A glutamate on one of the target's helices is the most distinctive residue of this site, with the antibody's heavy-chain loops gathered around it. The target is N-(5'-phosphoribosyl)anthranilate isomerase from Rhodobacterales, an enzyme of tryptophan biosynthesis, and the binder is an antibody Fv. Every structure and every effect on binding described here comes from computational prediction, not from measurement.

Target sequence: MTQTLKLLPPDLWFNQLFATKSAQRGGVVRRAVRDVERVMGRAQFEAMIKERGFQAIENGEQYIVLCNQRPVRLIR

Starting design: VH: EVQLQESGAELVRPGTSVKMSCKAAGYTFTDYRIGWVKQRPGHGLEWIGDIGTRYGFKNYNEKFKGKATLTADTSSSTAYMQLSSLTSEDSALYYCARGLKDGPRVYDYWGQGTLVTVSA VL: DIVMTQSPASLSASVGETVTITCRASENIFKQLTWYQQKQGKSPQLLVYNANKLAEGVPSRFSGSGSGTQFSLKINSLQPEDFGSYYCQHYREDLVTFGTGTKLEIK

Predicted structure:
Amino acid sequence: MTQTLKLLPPDLWFNQLFATKSAQRGGVVRRAVRDVERVMGRAQFEAMIKERGFQAIENGEQYIVLCNQRPVRLIR
Amino acid sequence: EVQLQESGAELVRPGTSVKMSCKAAGYTFTDYRIGWVKQRPGHGLEWIGDIGTRYGFKNYNEKFKGKATLTADTSSSTAYMQLSSLTSEDSALYYCARGLKDGPRVYDYWGQGTLVTVSA
Amino acid sequence: DIVMTQSPASLSASVGETVTITCRASENIFKQLTWYQQKQGKSPQLLVYNANKLAEGVPSRFSGSGSGTQFSLKINSLQPEDFGSYYCQHYREDLVTFGTGTKLEIK
């Protein structure tokens, strides 16, 4: 294959996750890990989350993205 | 020796556009956000927005959407801001500033400022 | 839309005095507040982040405190080099707002 594979560009896919009013107000977005792996891979996704200024938790088979920088306290 | 070197002063006409630059040195450019701040005499500091330098994610103050456009060029370690449809209200000193590594919008290093004067 | 209000707008004090500048946020910003110093004709410089963490190289006579909606910057034993303007800044969301500013004049 001599050409770049062009399914859905990772940056467009990533940005669409956060286009909702909830995300724009610092809310929560959830996404299946397998979808992340299929489109861009874990490392790129996690780096883009950090650059965007969000926080994320991997829980089971999903990412839970906190669209904010608020303190997080884990209750166990 | 972290440095943010901004482009020189601009004297421009109303209705035109201006593009200023912020060249980073002394650190890994793509690990840090670049923010932009407006300062007019007597008006304090006003945040315009910032840009993630690796993937180009932008956040704008609503007041500056449509006025300011932020870009970054990783190959030259340079961030840019373009101001469009200039009016006298755009006459100001414009700073670029570096955010914390992979962190919050806390600006630890600032450029020297680019003075923009909009004059008929 | 978070509004950051500083008081006083200006302040005169003598070398050796202790002063306190306040910053009020219109909404809860937790401890996501930063203080900057701007000397005349210079770029702003980071003093305090996360409400009470001193930036590297900042003298210990500076201290920040507060959480929620009320924050303070305290300067003990003022020095001549402390003259200038002071700004608070929030970063609770993806947005940033600067406070209205406080000009500190040394007599």
């Amino acid at each position: 294959m001599t050409q770049t594979l062009k399914l859905l560009p990772p940056d467009l896919w990533f940005n669409q996750l956060f286009a909702t009013k909830s995300a724009q107000r610092g809310g929560v977005v959830r996404r299946a890990v397998r979808d992340v792996e299929r489109v861009m891979g874990r490392a790129q996704f996690e780096a883009m989350i950090k650059e965007r200024g969000f926080q994320a938790i991997e829980n089971g088979e999903q990412y839970i993205v906190l669209c904010n920088q608020r303190p997080v306290r884990l209750i166990r | 020796e972290v440095q943010l070197q901004e482009s020189g002063a601009e004297l421009v006409r109303p209705g035109t556009s201006v593009k200023m630059s912020c060249k980073a040195a002394g650190y890994t450019f793509t690990d840090y956000r670049i923010g932009w701040v407006k300062q007019r005499p007597g008006h304090g500091l006003e945040w315009i927005g910032d840009i993630g330098t690796r993937y180009g994610f932008k956040n704008y103050n609503e007041k500056f959407k449509g006025k300011a456009t932020l870009t970054a060029d990783t190959s030259s370690s340079t961030a840019y801001m373009q101001l469009s449809s200039l009016t006298s209200e755009d006459s100001a000193l414009y700073y670029c500033a570096r955010g914390l590594k992979d962190g919050p919008r806390v600006y630890d290093y600032w450029g020297q400022g680019t003075l923009v004067t909009v004059s008929a | 839309d978070i509004v950051m209000t500083q008081s006083p707008a200006s302040l005169s004090a003598s070398v050796g005095e202790t002063v306190t500048i306040t910053c009020r946020a219109s909404e809860n910003i937790f401890k996501q507040l930063t203080w900057y110093q701007q000397k005349q004709g210079k770029s702003p410089q980071l003093l305090v982040y996360n409400a009470n963490k001193l930036a590297e190289g900042v003298p210990s006579r500076f201290s920040g405190s507060g959480s929620g909606t009320q924050f303070s910057l305290k300067i003990n034993s003022l020095q001549p080099e402390d003259f200038g303007s002071y700004y608070c800044q929030h970063y609770r969301e993806d947005l940033v707002t600067f406070g209205t500013g406080t000009k500190l004049e040394i007599k």

Binder residues carry HC or LC for the heavy or light chain, and residues without a prefix belong to the target. Numbering is sequential along each chain and follows no antibody scheme.

The glutamate is Glu51. At the start it hydrogen bonds with the CDR-H2 backbone at HC Arg54, HC Tyr55 and HC Gly56, while HC Arg33 bonds to its main chain. HC Tyr55 and HC Phe57 lie against the helical surface around Met48. The light chain faces a loop bearing Gln69 and Arg70. Each step mutates the working design, meaning the best so far, and is compared with it.

Step 1 is LC Arg92Leu, and predicted binding is stronger. The original CDR-L3 arginine holds a positive charge close to Arg70. Leucine instead packs against Arg70 and forms a main-chain hydrogen bond with the Gln69 backbone, and LC Gln32 gains packing on Gln69. Replacing charge repulsion with nonpolar contact is the likely benefit. The mutation enters the working design.

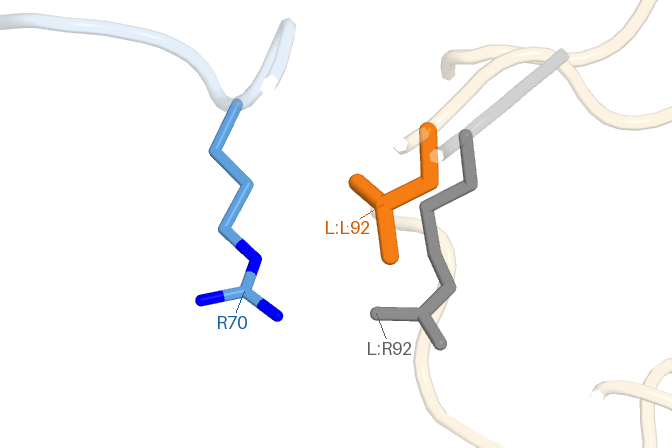
LC Arg92Leu beside Arg70, with the old side chain in gray, the new one in orange and the target residue in blue. Only one of the repeated predictions is pictured each time, with dashes for its possible hydrogen bonds; some don't hold up in repeat predictions, and the text doesn't count them.

With HC Tyr55His in step 2, computed binding goes down. The CDR-H2 tyrosine covers Ala47, Met48 and Glu51. Histidine adds a hydrogen bond to Glu51 but no longer reaches Ala47, and LC Gln32 loses its packing on Gln69. This patch seems to reward coverage by a larger, less polar ring more than an extra polar bond.

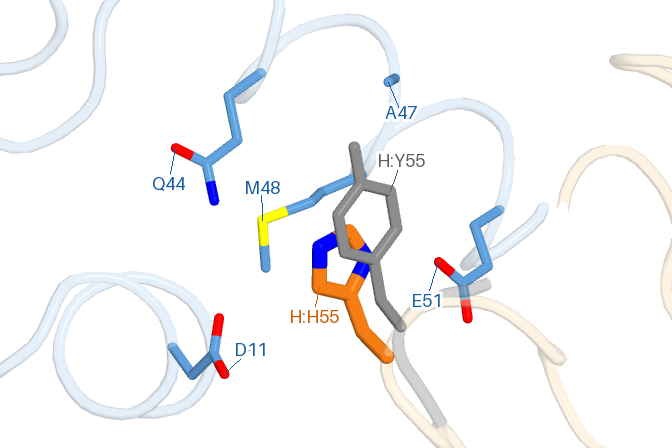
HC Tyr55His with Gln44, Ala47, Met48 and Glu51.

Step 3, LC Gln32His, gives a poorer predicted binder. In CDR-L1, histidine rests on Gln69 and bonds to its backbone just as glutamine does, so the local contacts do not explain the result. The losses lie elsewhere: HC Gly56 drops its backbone bond to Glu51, and HC Pro104 comes away from Gln69.

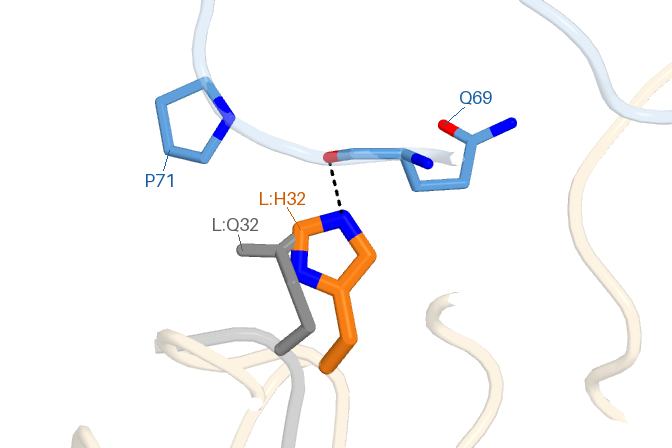
LC Gln32His next to Gln69 and Pro71.

Step 4 makes HC Gly52Thr/Arg105Asp, and predicted affinity decreases sharply. Beforehand, HC Gly52 only grazes Glu51, and HC Arg105 in CDR-H3 hydrogen bonds to the Arg52 backbone. The variant cannot be placed reliably on the target. Threonine may crowd CDR-H2, and aspartate cannot replace arginine as a hydrogen bond donor, but the two effects cannot be separated here.

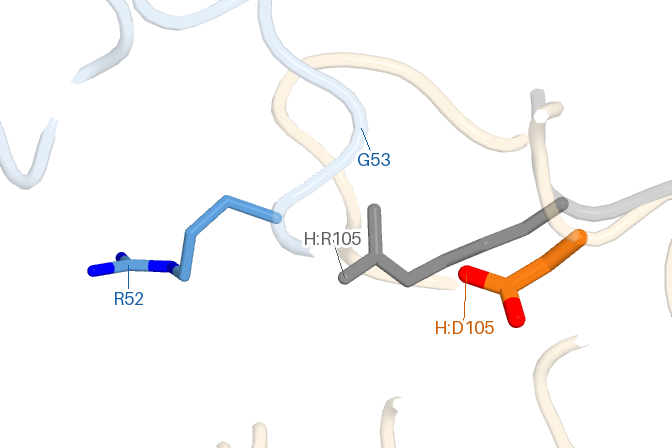
HC Arg105Asp near Arg52 and Gly53, with the variant laid onto the earlier design's pose.

In step 5, HC Tyr55Phe, computed binding goes up. Phenylalanine keeps the packing on Ala47, Met48 and Glu51 and the backbone bond to Glu51, and the backbones of HC Thr53 and HC Phe57 now bond to that glutamate too. Together with the histidine result, this suggests that a plain hydrophobic ring suits the helix face and lets the loop settle. The working design takes the mutation.

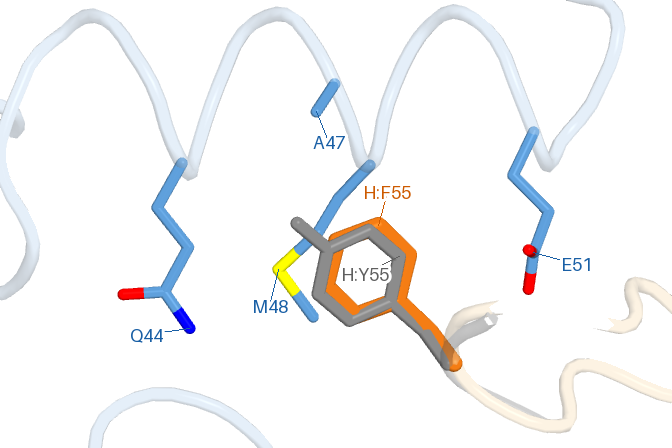
HC Tyr55Phe against Gln44, Ala47, Met48 and Glu51.

Step 6 brings LC Glu93Phe/Asp94Phe, and predicted binding is weaker. These CDR-L3 acids form salt bridges with Arg70 and Arg52, respectively. In their place, LC Phe93 lies on Arg25, Gly26 and Arg70, and LC Phe94 on Gln24 and Phe54. Other contacts also go, including the bond from LC Gln32 to Gln69. Added aromatic surface apparently does not repay the lost charge pairing on this arginine-rich stretch.

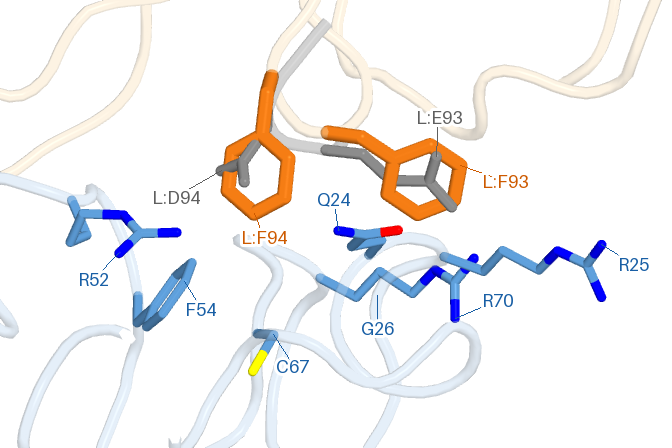
LC Glu93Phe/Asp94Phe among Gln24, Arg25, Gly26, Arg52, Phe54 and Arg70.

LC Phe30Trp, step 7, yields a poorer predicted binder. Either ring at this CDR-L1 position contacts Arg70 and Pro71. With tryptophan, however, Gln69 loses both its packing with LC Gln32 and its backbone bond with LC Leu92. In this setting the larger ring may unsettle its neighbours.

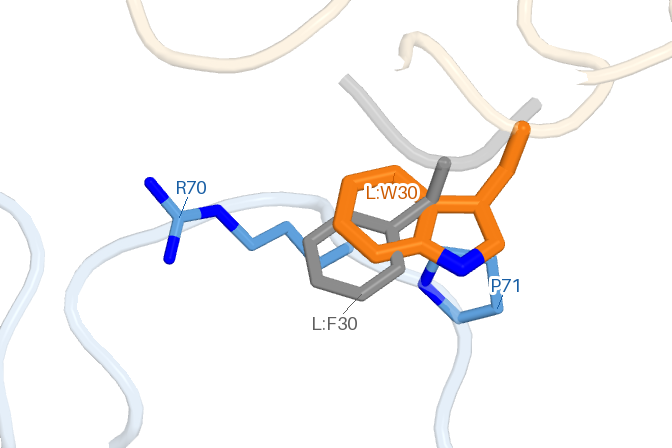
LC Phe30Trp beside Arg70 and Pro71.

Step 8 tries LC Gln32Asn, and predicted affinity is essentially unchanged. The shorter amide still bonds to the Gln69 backbone but no longer packs against that residue, which suggests that this packing matters little by itself. The working design keeps glutamine.

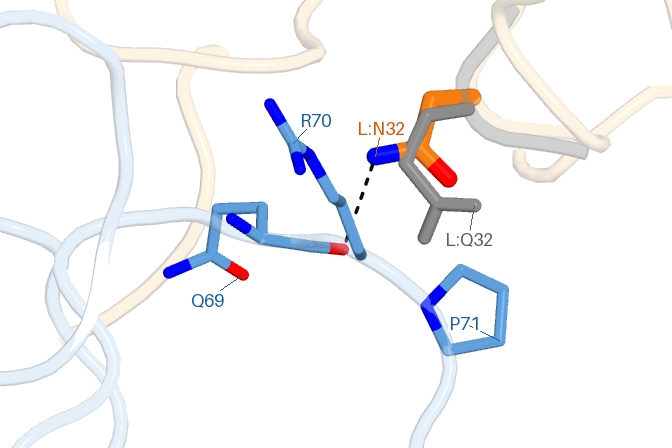
LC Gln32Asn with Gln69, Arg70 and Pro71.

After HC Arg33Lys/Arg54Gly in step 9, computed binding goes down steeply. HC Arg33 in CDR-H1 normally bonds to the Glu51 main chain, and HC Arg54 engages Glu51 through its own backbone. No trustworthy complex emerges for the variant. Lysine may miss arginine's bonding geometry, or glycine may make CDR-H2 too flexible, and neither mutation is tested alone.

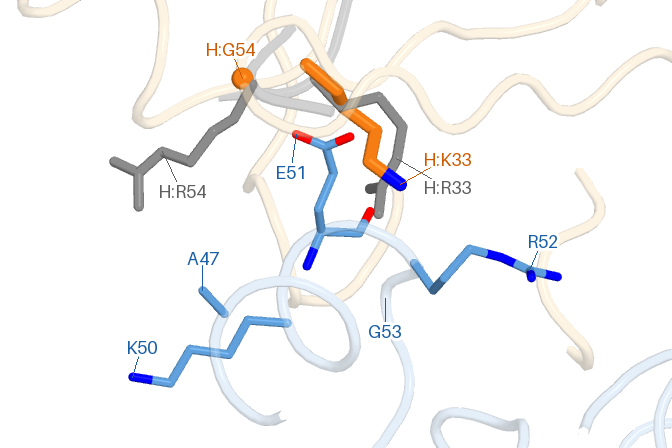
HC Arg33Lys/Arg54Gly near Lys50, Glu51 and Arg52, with the variant superposed on the earlier design's pose.

Step 10 is HC Arg54Phe/Phe57Trp, and predicted binding is much weaker. Both positions make backbone bonds to Glu51 in the working design, where HC Phe57 also fits among Phe14, Met48, Glu51 and Arg52. The variant's placement is too uncertain to read contacts from. Possibly the loop cannot carry these bulky rings and still close around the glutamate.

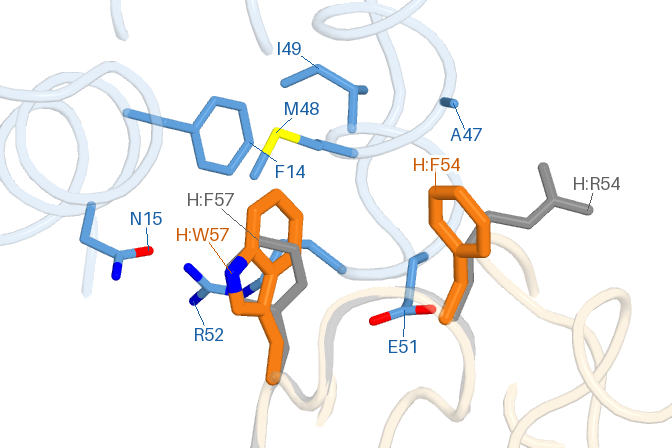
HC Arg54Phe/Phe57Trp near Phe14, Met48, Glu51 and Arg52, with the variant set onto the earlier design's pose.

For step 11, LC Gln32Glu/Glu93Gly, predicted affinity increases. The salt bridge to Arg70 changes hands: LC Glu32 gives up glutamine's contacts with Gln69 to pair with Arg70, while LC Gly93 merely brushes Ala23, Gln24, Gly26, Phe54 and Cys67. CDR-H2 loses some contact with Glu51, but HC Phe57 reaches Asn15, HC Asp102 bonds to Gln69, and HC Arg105 bonds to the Arg52 backbone. The acid may be better placed in CDR-L1, with glycine making room in CDR-L3. The gain belongs to the pair, and both are carried forward.

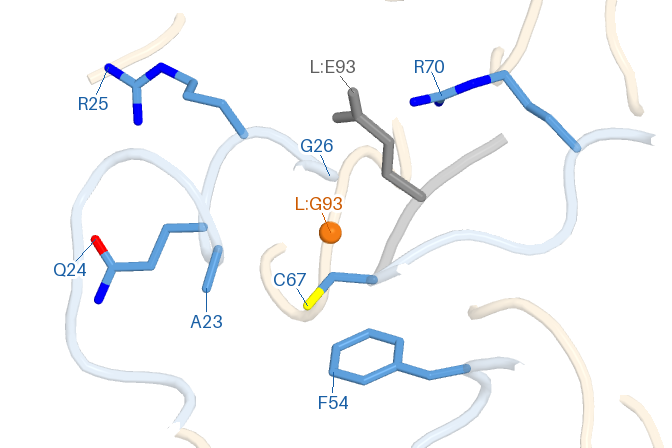
LC Glu93Gly among Ala23, Gln24, Gly26, Phe54, Cys67 and Arg70.

Step 12, HC Arg54Ile/LC Asp94Gln, produces a poorer predicted binder. Isoleucine preserves the backbone bond to Glu51. Glutamine stays against Phe54 and adds bonds to the backbones of Ala23 and Gln24, but the salt bridge with Arg52 becomes a simple hydrogen bond. CDR-H3 also loses contacts with Lys50, Arg52 and Gln69. As in step 6, removing the charge opposite Arg52 is a plausible cause, though not an isolated one.

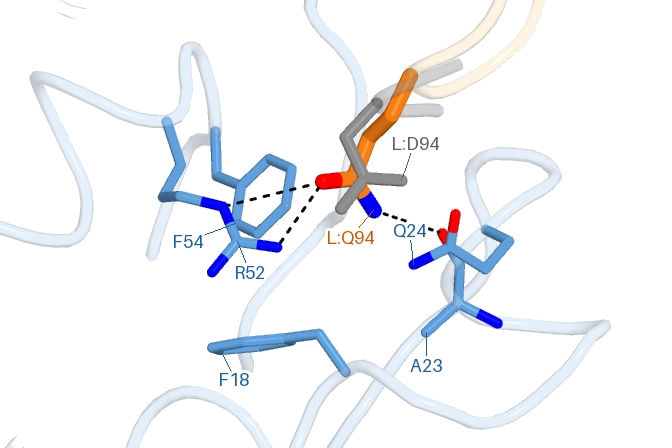
LC Asp94Gln with Ala23, Gln24, Arg52 and Phe54.

Step 13 makes LC Glu32Arg, and computed binding goes far down. The Arg70 salt bridge disappears, and the new arginine turns to Gln69, packing on it and bonding to its backbone. The binder shifts on the target, and the salt bridge between LC Glu27 and Arg25 is among the contacts lost. In keeping with step 1, positive charge near Arg70 appears costly.

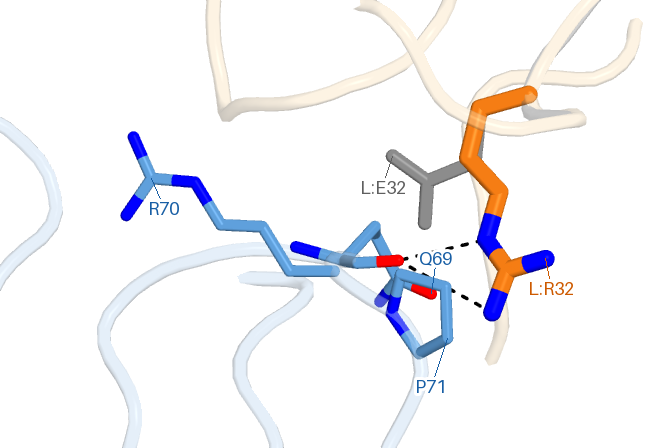
LC Glu32Arg near Gln69, Arg70 and Pro71, with the old binder laid onto the new pose.

With HC Phe57Leu/LC Phe30Trp in step 14, the design is a better predicted binder. Leucine keeps contact with Asp11, Phe14 and Met48 and lets go of Asn15. Tryptophan rests on Arg70 as phenylalanine does, and LC Glu32 stops packing on Arg70 but keeps its salt bridge. These contacts offer no clear reason for the gain. Tryptophan alone is unfavorable in step 7, but its neighbours have since changed, so leucine cannot take sole credit. Both join the working design.

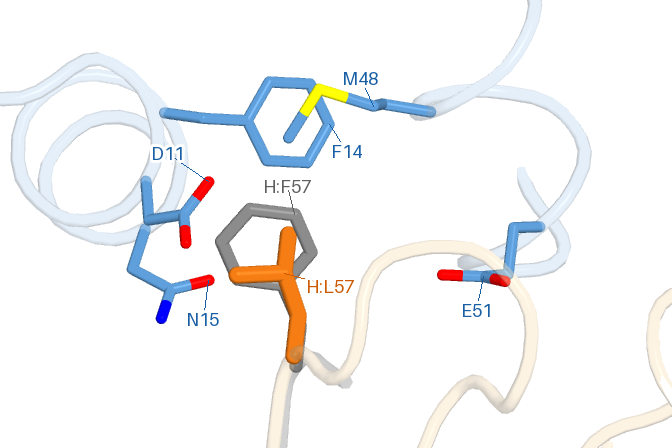
HC Phe57Leu against Asp11, Phe14, Asn15 and Met48.

In step 15, LC Glu32Tyr, predicted affinity decreases. Tyrosine lies against Arg70 without a salt bridge, and LC Trp30 loses its own contact with that arginine. Arg70 seems better served by an acid here and a ring nearby than by competing rings.

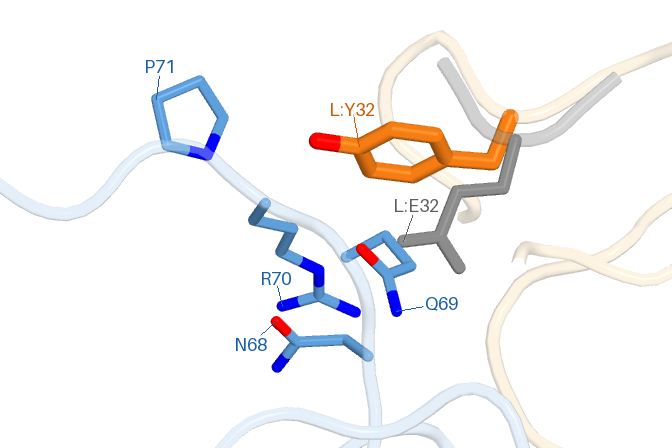
LC Glu32Tyr beside Asn68, Gln69, Arg70 and Pro71.

HC Leu57Met, step 16, leaves computed binding about level. Methionine touches Asp11 and Met48 but not Phe14. The position appears to accept either medium-sized hydrophobic side chain, and leucine stays.

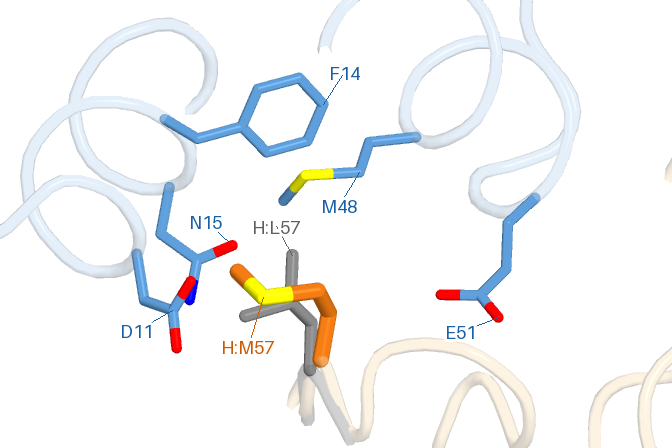
HC Leu57Met with Asp11, Phe14 and Met48.

Step 17 is HC Arg105Lys/LC Gly93Ala, and predicted binding is weaker. Lysine keeps the charge but loses the bond to the Arg52 backbone and finds no lasting partner. Alanine packs against Gln24, while LC Leu95 loses its contact there. Either the missing guanidinium group or the added methyl group could be responsible.

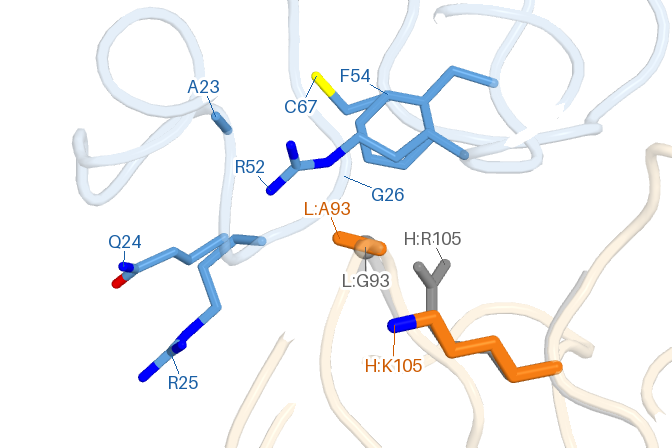
HC Arg105Lys/LC Gly93Ala with Gln24, Gly26, Arg52 and Phe54.

Step 18, HC Arg105Glu, gives a poorer predicted binder. Glutamate hardly reaches Arg52, and the hydrogen bond to its backbone is gone. This single mutation supports what steps 4 and 17 only suggest: the position probably needs arginine's long reach and hydrogen bond donors.

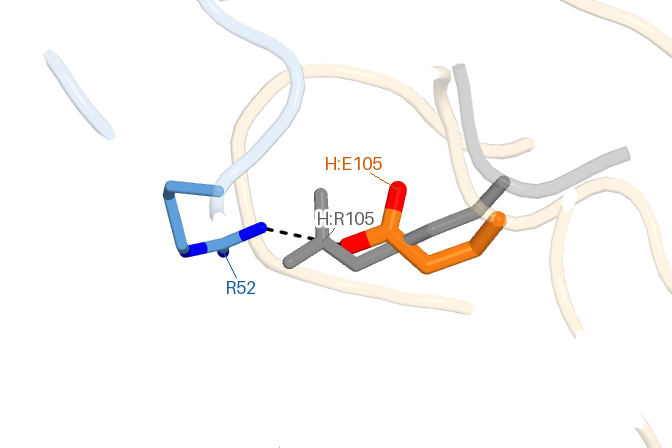
HC Arg105Glu next to Arg52.

The best design overall is the one from step 14, carrying HC Tyr55Phe/Phe57Leu and LC Phe30Trp/Gln32Glu/Arg92Leu/Glu93Gly. Its predicted binding is far stronger than the starting design's, and its interface is modelled with confidence.

Final design: VH: EVQLQESGAELVRPGTSVKMSCKAAGYTFTDYRIGWVKQRPGHGLEWIGDIGTRFGLKNYNEKFKGKATLTADTSSSTAYMQLSSLTSEDSALYYCARGLKDGPRVYDYWGQGTLVTVSA VL: DIVMTQSPASLSASVGETVTITCRASENIWKELTWYQQKQGKSPQLLVYNANKLAEGVPSRFSGSGSGTQFSLKINSLQPEDFGSYYCQHYLGDLVTFGTGTKLEIK

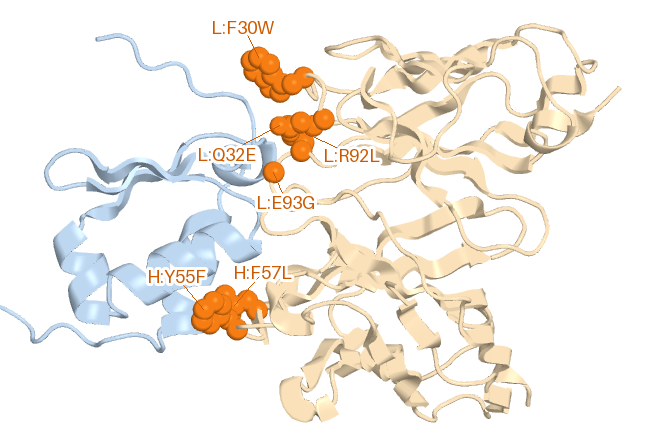
The whole final complex, with the target in pale blue, the binder in pale orange and the side chains that differ from the start as orange spheres.

On the heavy chain, the predictions favor a CDR-H2 backbone that wraps Glu51 at HC 53 to 55, with HC Arg33 and HC Arg105 bonding to the main chain of Glu51 and Arg52. The helical surface around Met48 suits nonpolar side chains: phenylalanine at HC 55, and leucine or methionine at HC 57. Histidine at HC 55 and replacements for HC Arg105 fare poorly, and paired mutations in and around CDR-H2 can cost the modelled binding mode altogether.

On the light chain, the predictions favor acids facing the target's arginines: LC Glu32 for Arg70, LC Asp94 for Arg52 and the unmutated LC Glu27 for Arg25. Around them sit an aromatic ring at LC 30 against Arg70, a leucine at LC 92 that ends up against Arg25, and a glycine at LC 93 where the target comes close. The things to avoid are positive charge near Arg70 and giving up the salt bridges at LC 32 or LC 94 for aromatic packing or neutral hydrogen bonds.